# Designing a minibinder against a diphosphokinase from Agromyces

The target was 2-amino-4-hydroxy-6-hydroxymethyldihydropteridine diphosphokinase from Agromyces.

Target sequence: MALFRPRRNEHGTRAVLALGSSLGDREGTIGQAIADVDMLRETRVEAISPTYETVAITDEGADPDAPAYLNCVISIRTDLSPHALLDAVHTIERGHGRVRDEHWGPRTLDIDIITFGSLEMMDATLTIPHPRAWQRAFVLQPWLDIEPRAVIPGYGRIDELRAVAFDEVTPYVPDRDDS

Starting binder: SERFERKREEFLRRLEEIVRTLPPEEARRRVKEALLEAMAEYEREARREGIPAQELAEDILELLHEAREAVEALE

This is the structural model for those sequences.
């Protein structure tokens, strides 16, 4: 019996997700979420960006005293519908929150659908492309790292959008685990 | 890198044993557990060794792909 065989995921729709996590085991949370996404039915992760650290953004601008986020972007291939994907990522977000709340206090995992093929849609629960990604460096920069020629349907090329995004992002350099 | 290749080969051997010896539903759960363990261990090692973030991300993606292939073989 062959252990590993080809799969049908080559035919699905390419989508881009943005992942973010606040203080705590942020790196571990993002890694676990990526694995959960890859294990969704009819879905596979095709690329993972490097991780960035971002200062929290409030209505009053950057707030370096607020907990910082780690951010990355992944591309996936999926046969799920946009709403099925939304339900799946919401379930992943809730699963990580429940598991971690018992012993580690509140943790934040955010998974946003940024694009879904070339689809443009908006209804009561879902807007694709994501309505604010086009202006956010913490989405655009990691996305450029894995897909430098990407476009956001209706908004344009992400390299051009990144050039005018105002928020600051810094490559994440974790502390060495010397202590 | 040579360190990643060693970790990858160890991981593949774990996946092959899981798939060969367990019923499909249990094997799928165990593959996910093995993947998360391998990712966490390699991320800690990469932190200690100063592996560039882009290389780490590519290495993690390879682990994901190996686990996916193992799970798909169960179908």
């Amino acid at each position: 019996m062959a252990l590993f065989r080809p799969r049908r995921n080559e035919h699905g729709t390419r989508a881009v997700l943005a992942l973010g996590s606040s203080l705590g085991d942020r790196e571990g949370t993002i890694g676990q979420a990526i694995a959960d996404v890859d294990m969704l039915r009819e879905t596979r992760v095709e690329a993972i960006s490097p991780t960035y650290e971002t200062v929290a953004i409030t209505d009053e601008g950057a707030d370096p005293d607020a907990p910082a986020y780690l951010n990355c972007v992944i591309s996936i291939r999926t046969d799920l519908s946009p709403h099925a994907l939304l339900d799946a990522v919401h379930t992943i977000e809730r699963g990580h929150g429940r598991v971690r709340d018992e012993h580690w206090g509140p943790r934040t995992l955010d998974i946003d659908i940024i694009t879904f093929g070339s689809l443009e849609m908006m209804d009561a629960t879902l807007t694709i492309p994501h309505p604010r990604a086009w202006q956010r460096a913490f989405v655009l920069q990691p996305w450029l790292d894995i897909e430098p020629r990407a476009v956001i349907p209706g908004y344009g090329r992400i390299d051009e959008l990144r050039a005018v995004a105002f928020d600051e992002v810094t490559p994440y350099v974790p502390d060495r685990d010397d202590s | 890198s040579e360190r990643f290749e060693r970790k990858r080969e160890e991981f593949l051997r774990r996946l092959e044993e899981i798939v060969r010896t367990l019923p499909p539903e249990e094997a799928r759960r165990r593959v996910k557990e093995a993947l998360l363990e391998a990712m966490a261990e390699y991320e800690r090692e990469a932190r200690r060794e100063g592996i560039p973030a882009q290389e780490l991300a590519e290495d993690i993606l390879e682990l994901l792909h190996e686990a996916r292939e193992a799970v798909e073989a169960l179908e």

All structures and effects on binding were computational predictions, and none was measured experimentally.

## 1. R44A and A57S

Together, R44A and A57S gave a predicted gain over the starting binder and became the incumbent. Position 44, in the binder's second helix, made no steady contact as either residue. In the third helix, Ser57 kept alanine's contact with target Ile48 and added a hydrogen bond to the target's Ser49 backbone. That bond may have helped, but neither change was tested alone.

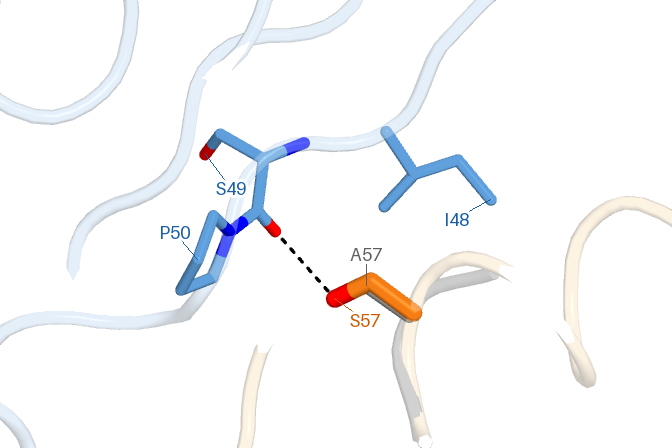
A57S beside target Ile48, Ser49 and Pro50, with the old side chain gray, the new one orange and target residues blue. Each close-up shows one of several predicted models, with close polar atoms joined by dashes; the discussion ignores those that don't recur across predictions.

## 2. R68M

R68M was computed to be unfavorable. Arg68, in the binder's third helix, had formed a salt bridge with target Asp38 and rested against target Arg44. Methionine met target Met39 instead, and the binder shifted. The uncharged contact apparently could not replace the ion pair.

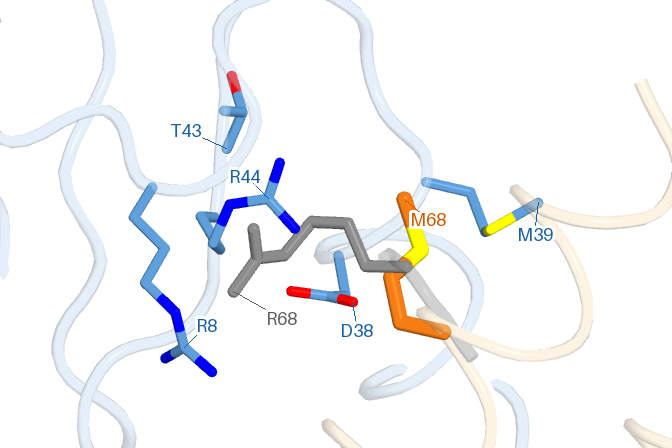
R68M with target Asp38, Met39 and Arg44.

## 3. R48H and A53L

Combining R48H with A53L was predicted to impair binding. The backbone hydrogen bond between binder Arg48 and target Arg176 gave way to a glancing contact. Binder position 53 exchanged target Pro50 for Pro174, and Ser57 lost its hydrogen bond. Either change could have been responsible.

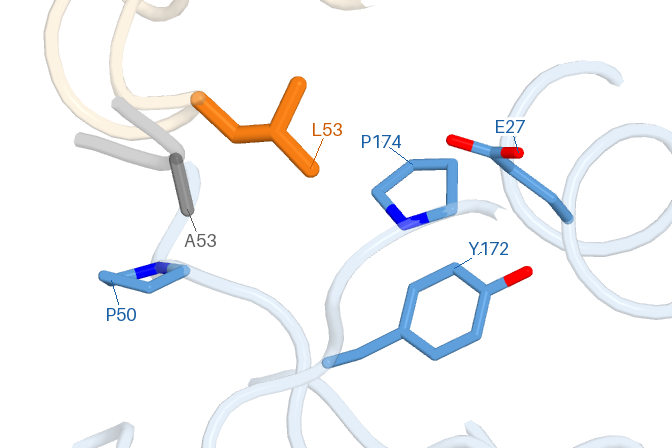
A53L with target Pro50, Tyr172 and Pro174.

## 4. R47Y

R47Y brought a large predicted gain and was carried forward. This second-helix position gave up a salt bridge with target Glu27, kept target Pro174 and added target Tyr172. The binder moved, bringing its Leu64 against target Ile34. An aromatic ring probably suited the tyrosine and proline surface better than a flexible, charged chain.

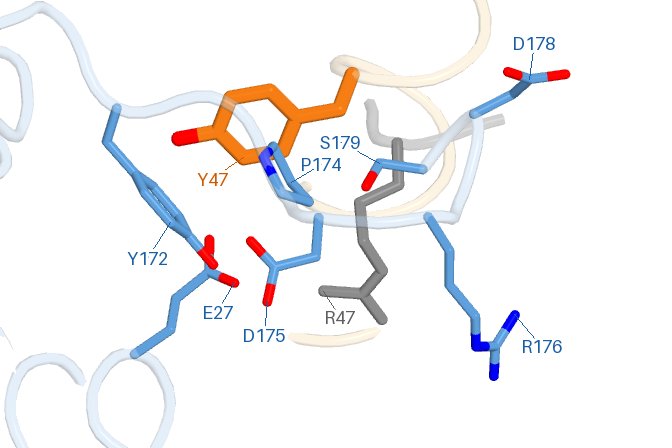
R47Y with target Glu27, Tyr172 and Pro174.

## 5. E45M

A large predicted loss followed E45M. Neither residue at this second-helix position touched the target steadily, so direct contacts did not explain the result. The binder nevertheless shifted, losing the Ser57 hydrogen bond and the contact between its Leu64 and target Ile34.

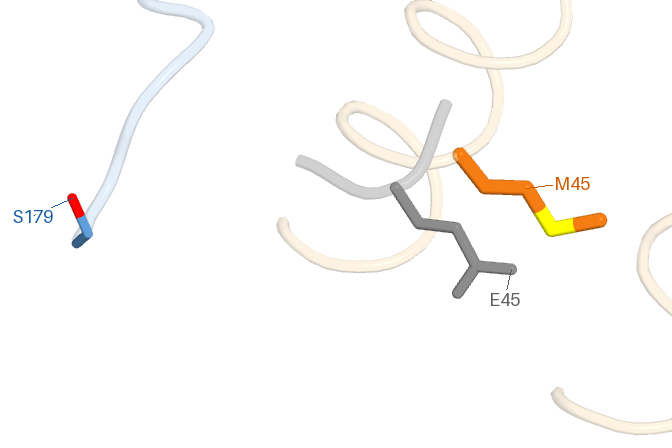
E45M with target Ser179.

## 6. H65R

H65R was computed to be strongly unfavorable. His65, in the binder's third helix, had hydrogen-bonded to the backbone of target Val45, whereas arginine found no lasting partner. Binder Leu64 also left Val45 as the complex rearranged. The longer side chain may have been unable to reproduce histidine's bonding geometry.

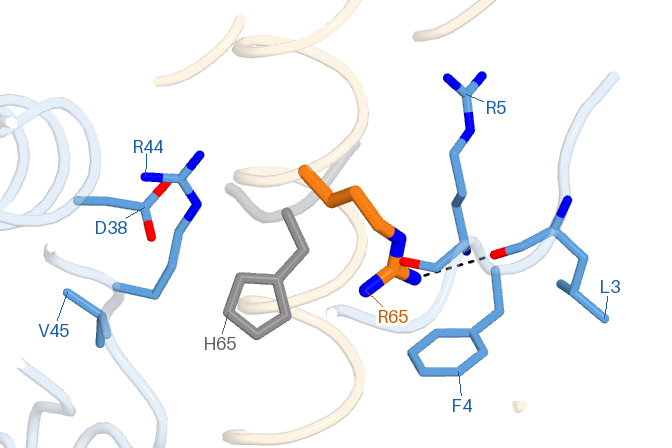
H65R with target Asp38, Arg44 and Val45.

## 7. A53P

A53P was predicted to impair binding severely. Proline kept alanine's contact with target Pro50 and added target Asp145, but the binder moved, separating its Tyr47 from target Pro174 and its Ser57 from target Ile48. Proline's constrained backbone may have disturbed the start of the third helix.

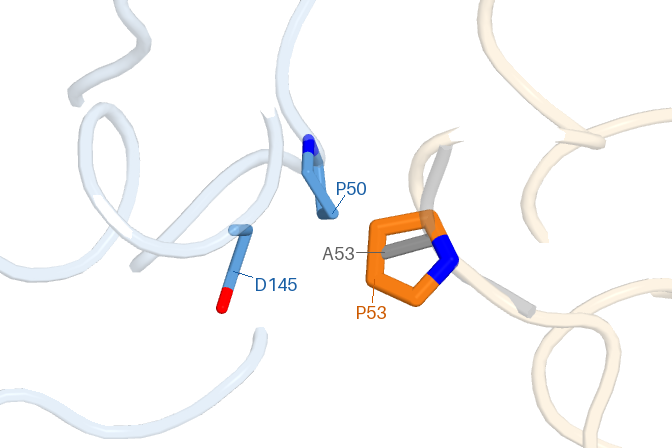
A53P with target Pro50 and Asp145, the old binder laid onto the new pose.

## 8. E69Q

E69Q produced a large predicted loss. Binder Glu69 had only grazed target Arg7, and glutamine made no steady contact. The third helix shifted, and its Ser57 lost both packing and hydrogen bonding. Removing a negative charge near arginine may have mattered, although so faint a contact explained little.

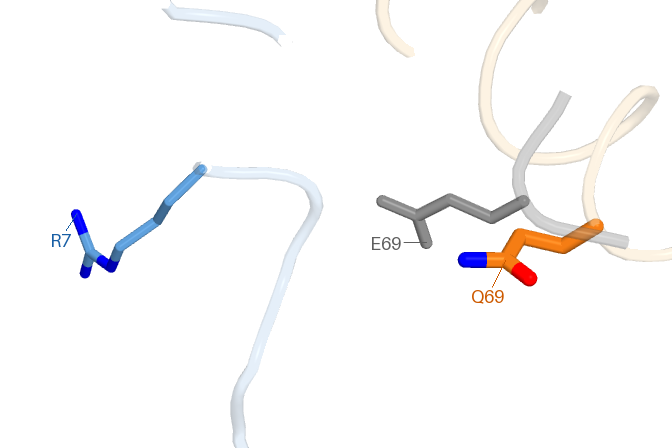
E69Q with target Arg7.

## 9. L36V

L36V was predicted to improve binding and gave a new incumbent. In the binder's second helix, leucine had touched only target Gln32, while valine also reached Gly28 and Gly31. The shorter side chain plausibly allowed a closer approach to these glycines on a target helix.

The binder settled differently. Its Glu43 hydrogen-bonded to target Thr51, its Tyr47 exchanged target Pro174 for Val173, and its Ser57 now bonded to the target's Ile48 backbone.

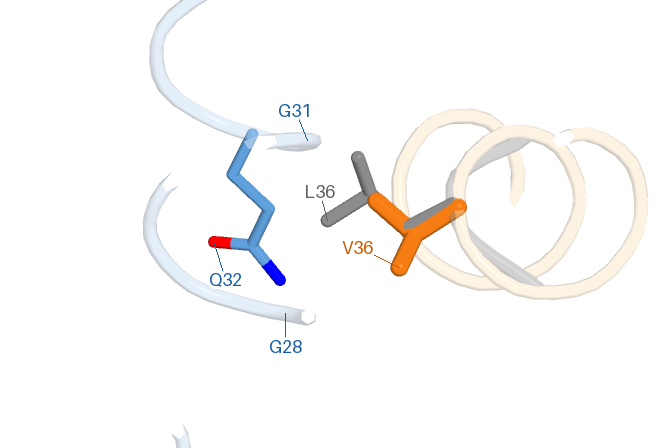
L36V with target Gly28, Gly31 and Gln32, the old binder laid onto the new pose.

## 10. S57T

S57T was computed to be highly unfavorable. Threonine retained the hydrogen bond to the target's Ile48 backbone, but binder Gln54 lost target Ile146. The extra methyl group may have fitted poorly, suggesting that a hydroxyl alone was insufficient.

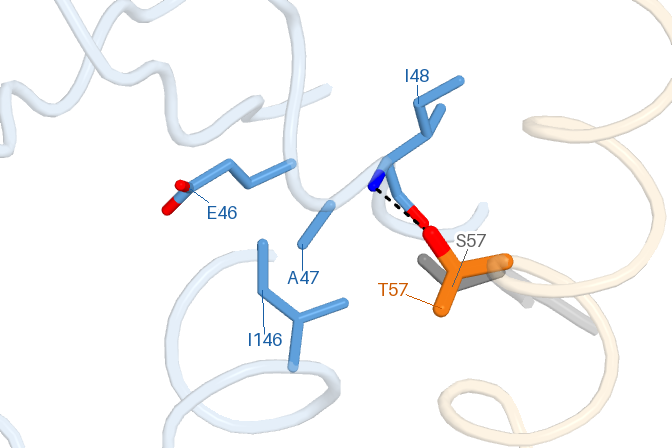
S57T with target Ala47, Ile48 and Ile146.

## 11. E62L

E62L left predicted binding essentially unchanged and was not retained. Glu62, in the binder's third helix, had no steady partner. Leucine reached target Arg5, while binder Glu72 lost its salt bridge with target Arg44. The exchange offered no evident net benefit.

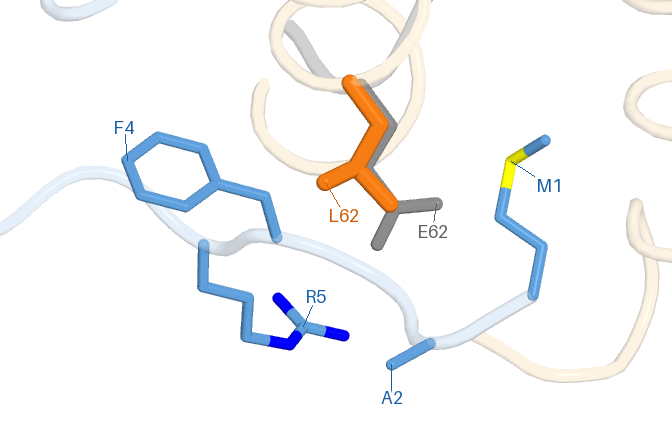
E62L with target Phe4 and Arg5.

## 12. L61Y

With L61Y came a large predicted loss. Leu61, in the binder's third helix, had lain across Val45, Glu46 and Ile48 of a target strand. Tyrosine kept the first two but lost Ile48. Its rigid ring probably followed this surface less closely than leucine's branched chain.

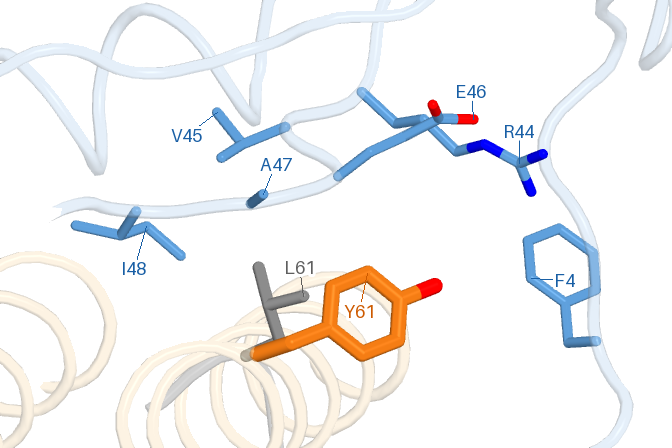
L61Y with target Val45, Glu46 and Ile48.

## 13. S57L

S57L was predicted to impair binding greatly. Leucine touched target Ala47 and Ile48 but could not supply serine's side-chain hydrogen bond. Binder Glu43 also lost its bonds to target Thr51. Taken with threonine, this suggested that the position had little room for anything larger than serine.

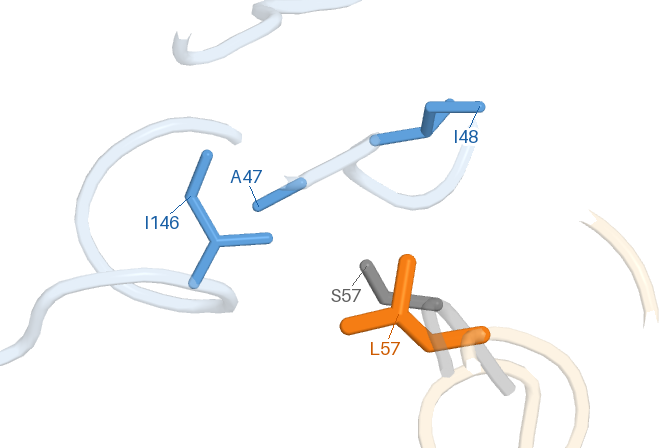
S57L with target Ala47, Ile48 and Ile146.

## 14. E62F

E62F was computed to be roughly neutral, and the incumbent stood. Like glutamate, phenylalanine made no steady target contact. With leucine also neutral, binder position 62 appeared tolerant and peripheral.

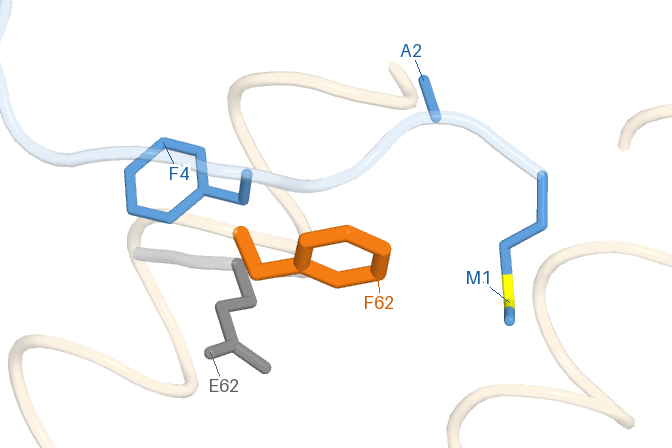
E62F with target Met1, Ala2 and Phe4.

## 15. L35P and A67G

Pairing L35P with A67G caused a large predicted loss. Binder Leu35 and Ala67 had only brushed target Ala35 and Met39, respectively, and both contacts vanished. So did the salt bridges from binder Lys32 and Glu72 to target Asp36 and Arg44. Proline and glycine both tend to destabilize helices, but their contributions could not be separated.

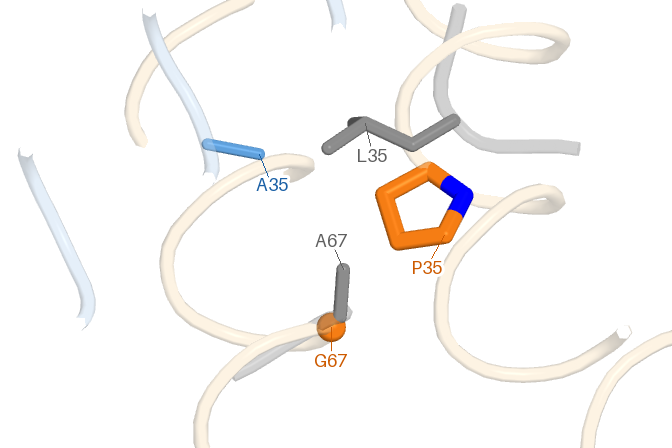
L35P and A67G with target Ala35.

## 16. A53L and R68W

A53L together with R68W was computed to be strongly unfavorable. Binder Leu53 kept target Pro50 but lost Asp145. Trp68 met target Arg8, abandoning the salt bridge with target Asp38. Although this also removed a close like charge with target Arg44, any relief seemed outweighed. The result agreed with R68M, but could not be assigned to position 68 alone.

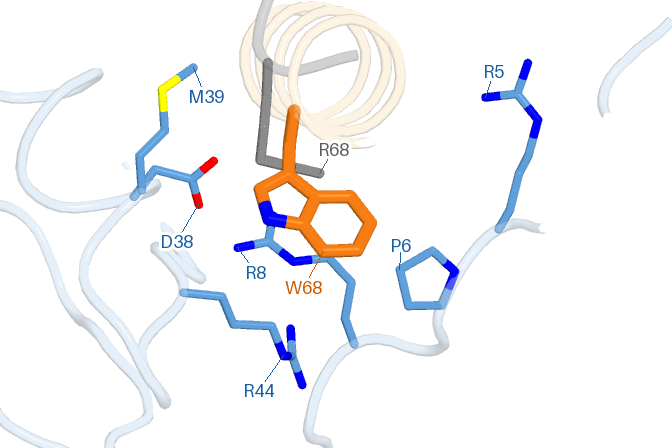
R68W with target Arg8, Asp38 and Arg44.

## The final design and what the predictions favor

The best design was candidate 9, carrying L36V, R44A, R47Y and A57S. It showed a large predicted gain over the start, and its interface was modelled with confidence.

Final binder: SERFERKREEFLRRLEEIVRTLPPEEARRRVKEALVEAMAEYEAEAYREGIPAQELSEDILELLHEAREAVEALE

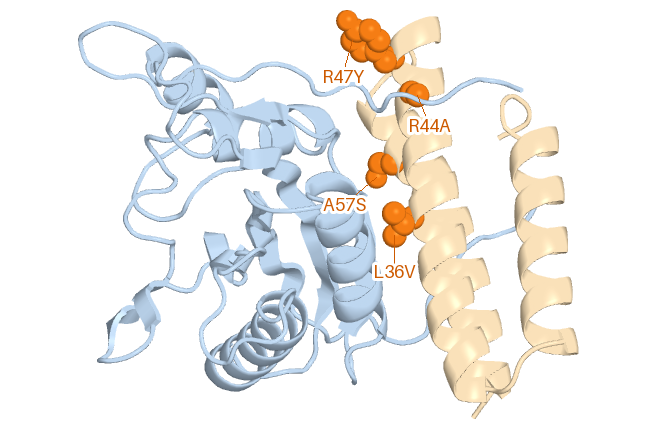
The final complex, with the target pale blue, the binder pale orange and side chains differing from the start as orange spheres.

On the binder's second helix, the predictions favored compact valine at 36 against target Gly28 and Gly31, and aromatic tyrosine at 47 beside the target's Tyr172 to Pro174 stretch. Binder Lys32 and Glu43 supplied polar contacts with target Asp36 and Thr51, though neither was varied.

On the third helix, they favored alanine at 53 by target Pro50, small, hydrogen-bonding serine at 57 by target Ile48, leucine at 61 across the target strand, and positively charged arginine at 68 opposite target Asp38. Binder Ile60 and Leu64 completed the nonpolar face.

The predictions argued against enlarging residues 57 or 61, removing the charge at 68, placing proline at 53, or combining proline and glycine within the helices. Hydrophobic residues at 62 added nothing. Replacing binder Glu45, His65 or Glu69 brought large predicted losses despite their few direct contacts, so a sparsely engaged position was not necessarily free to change.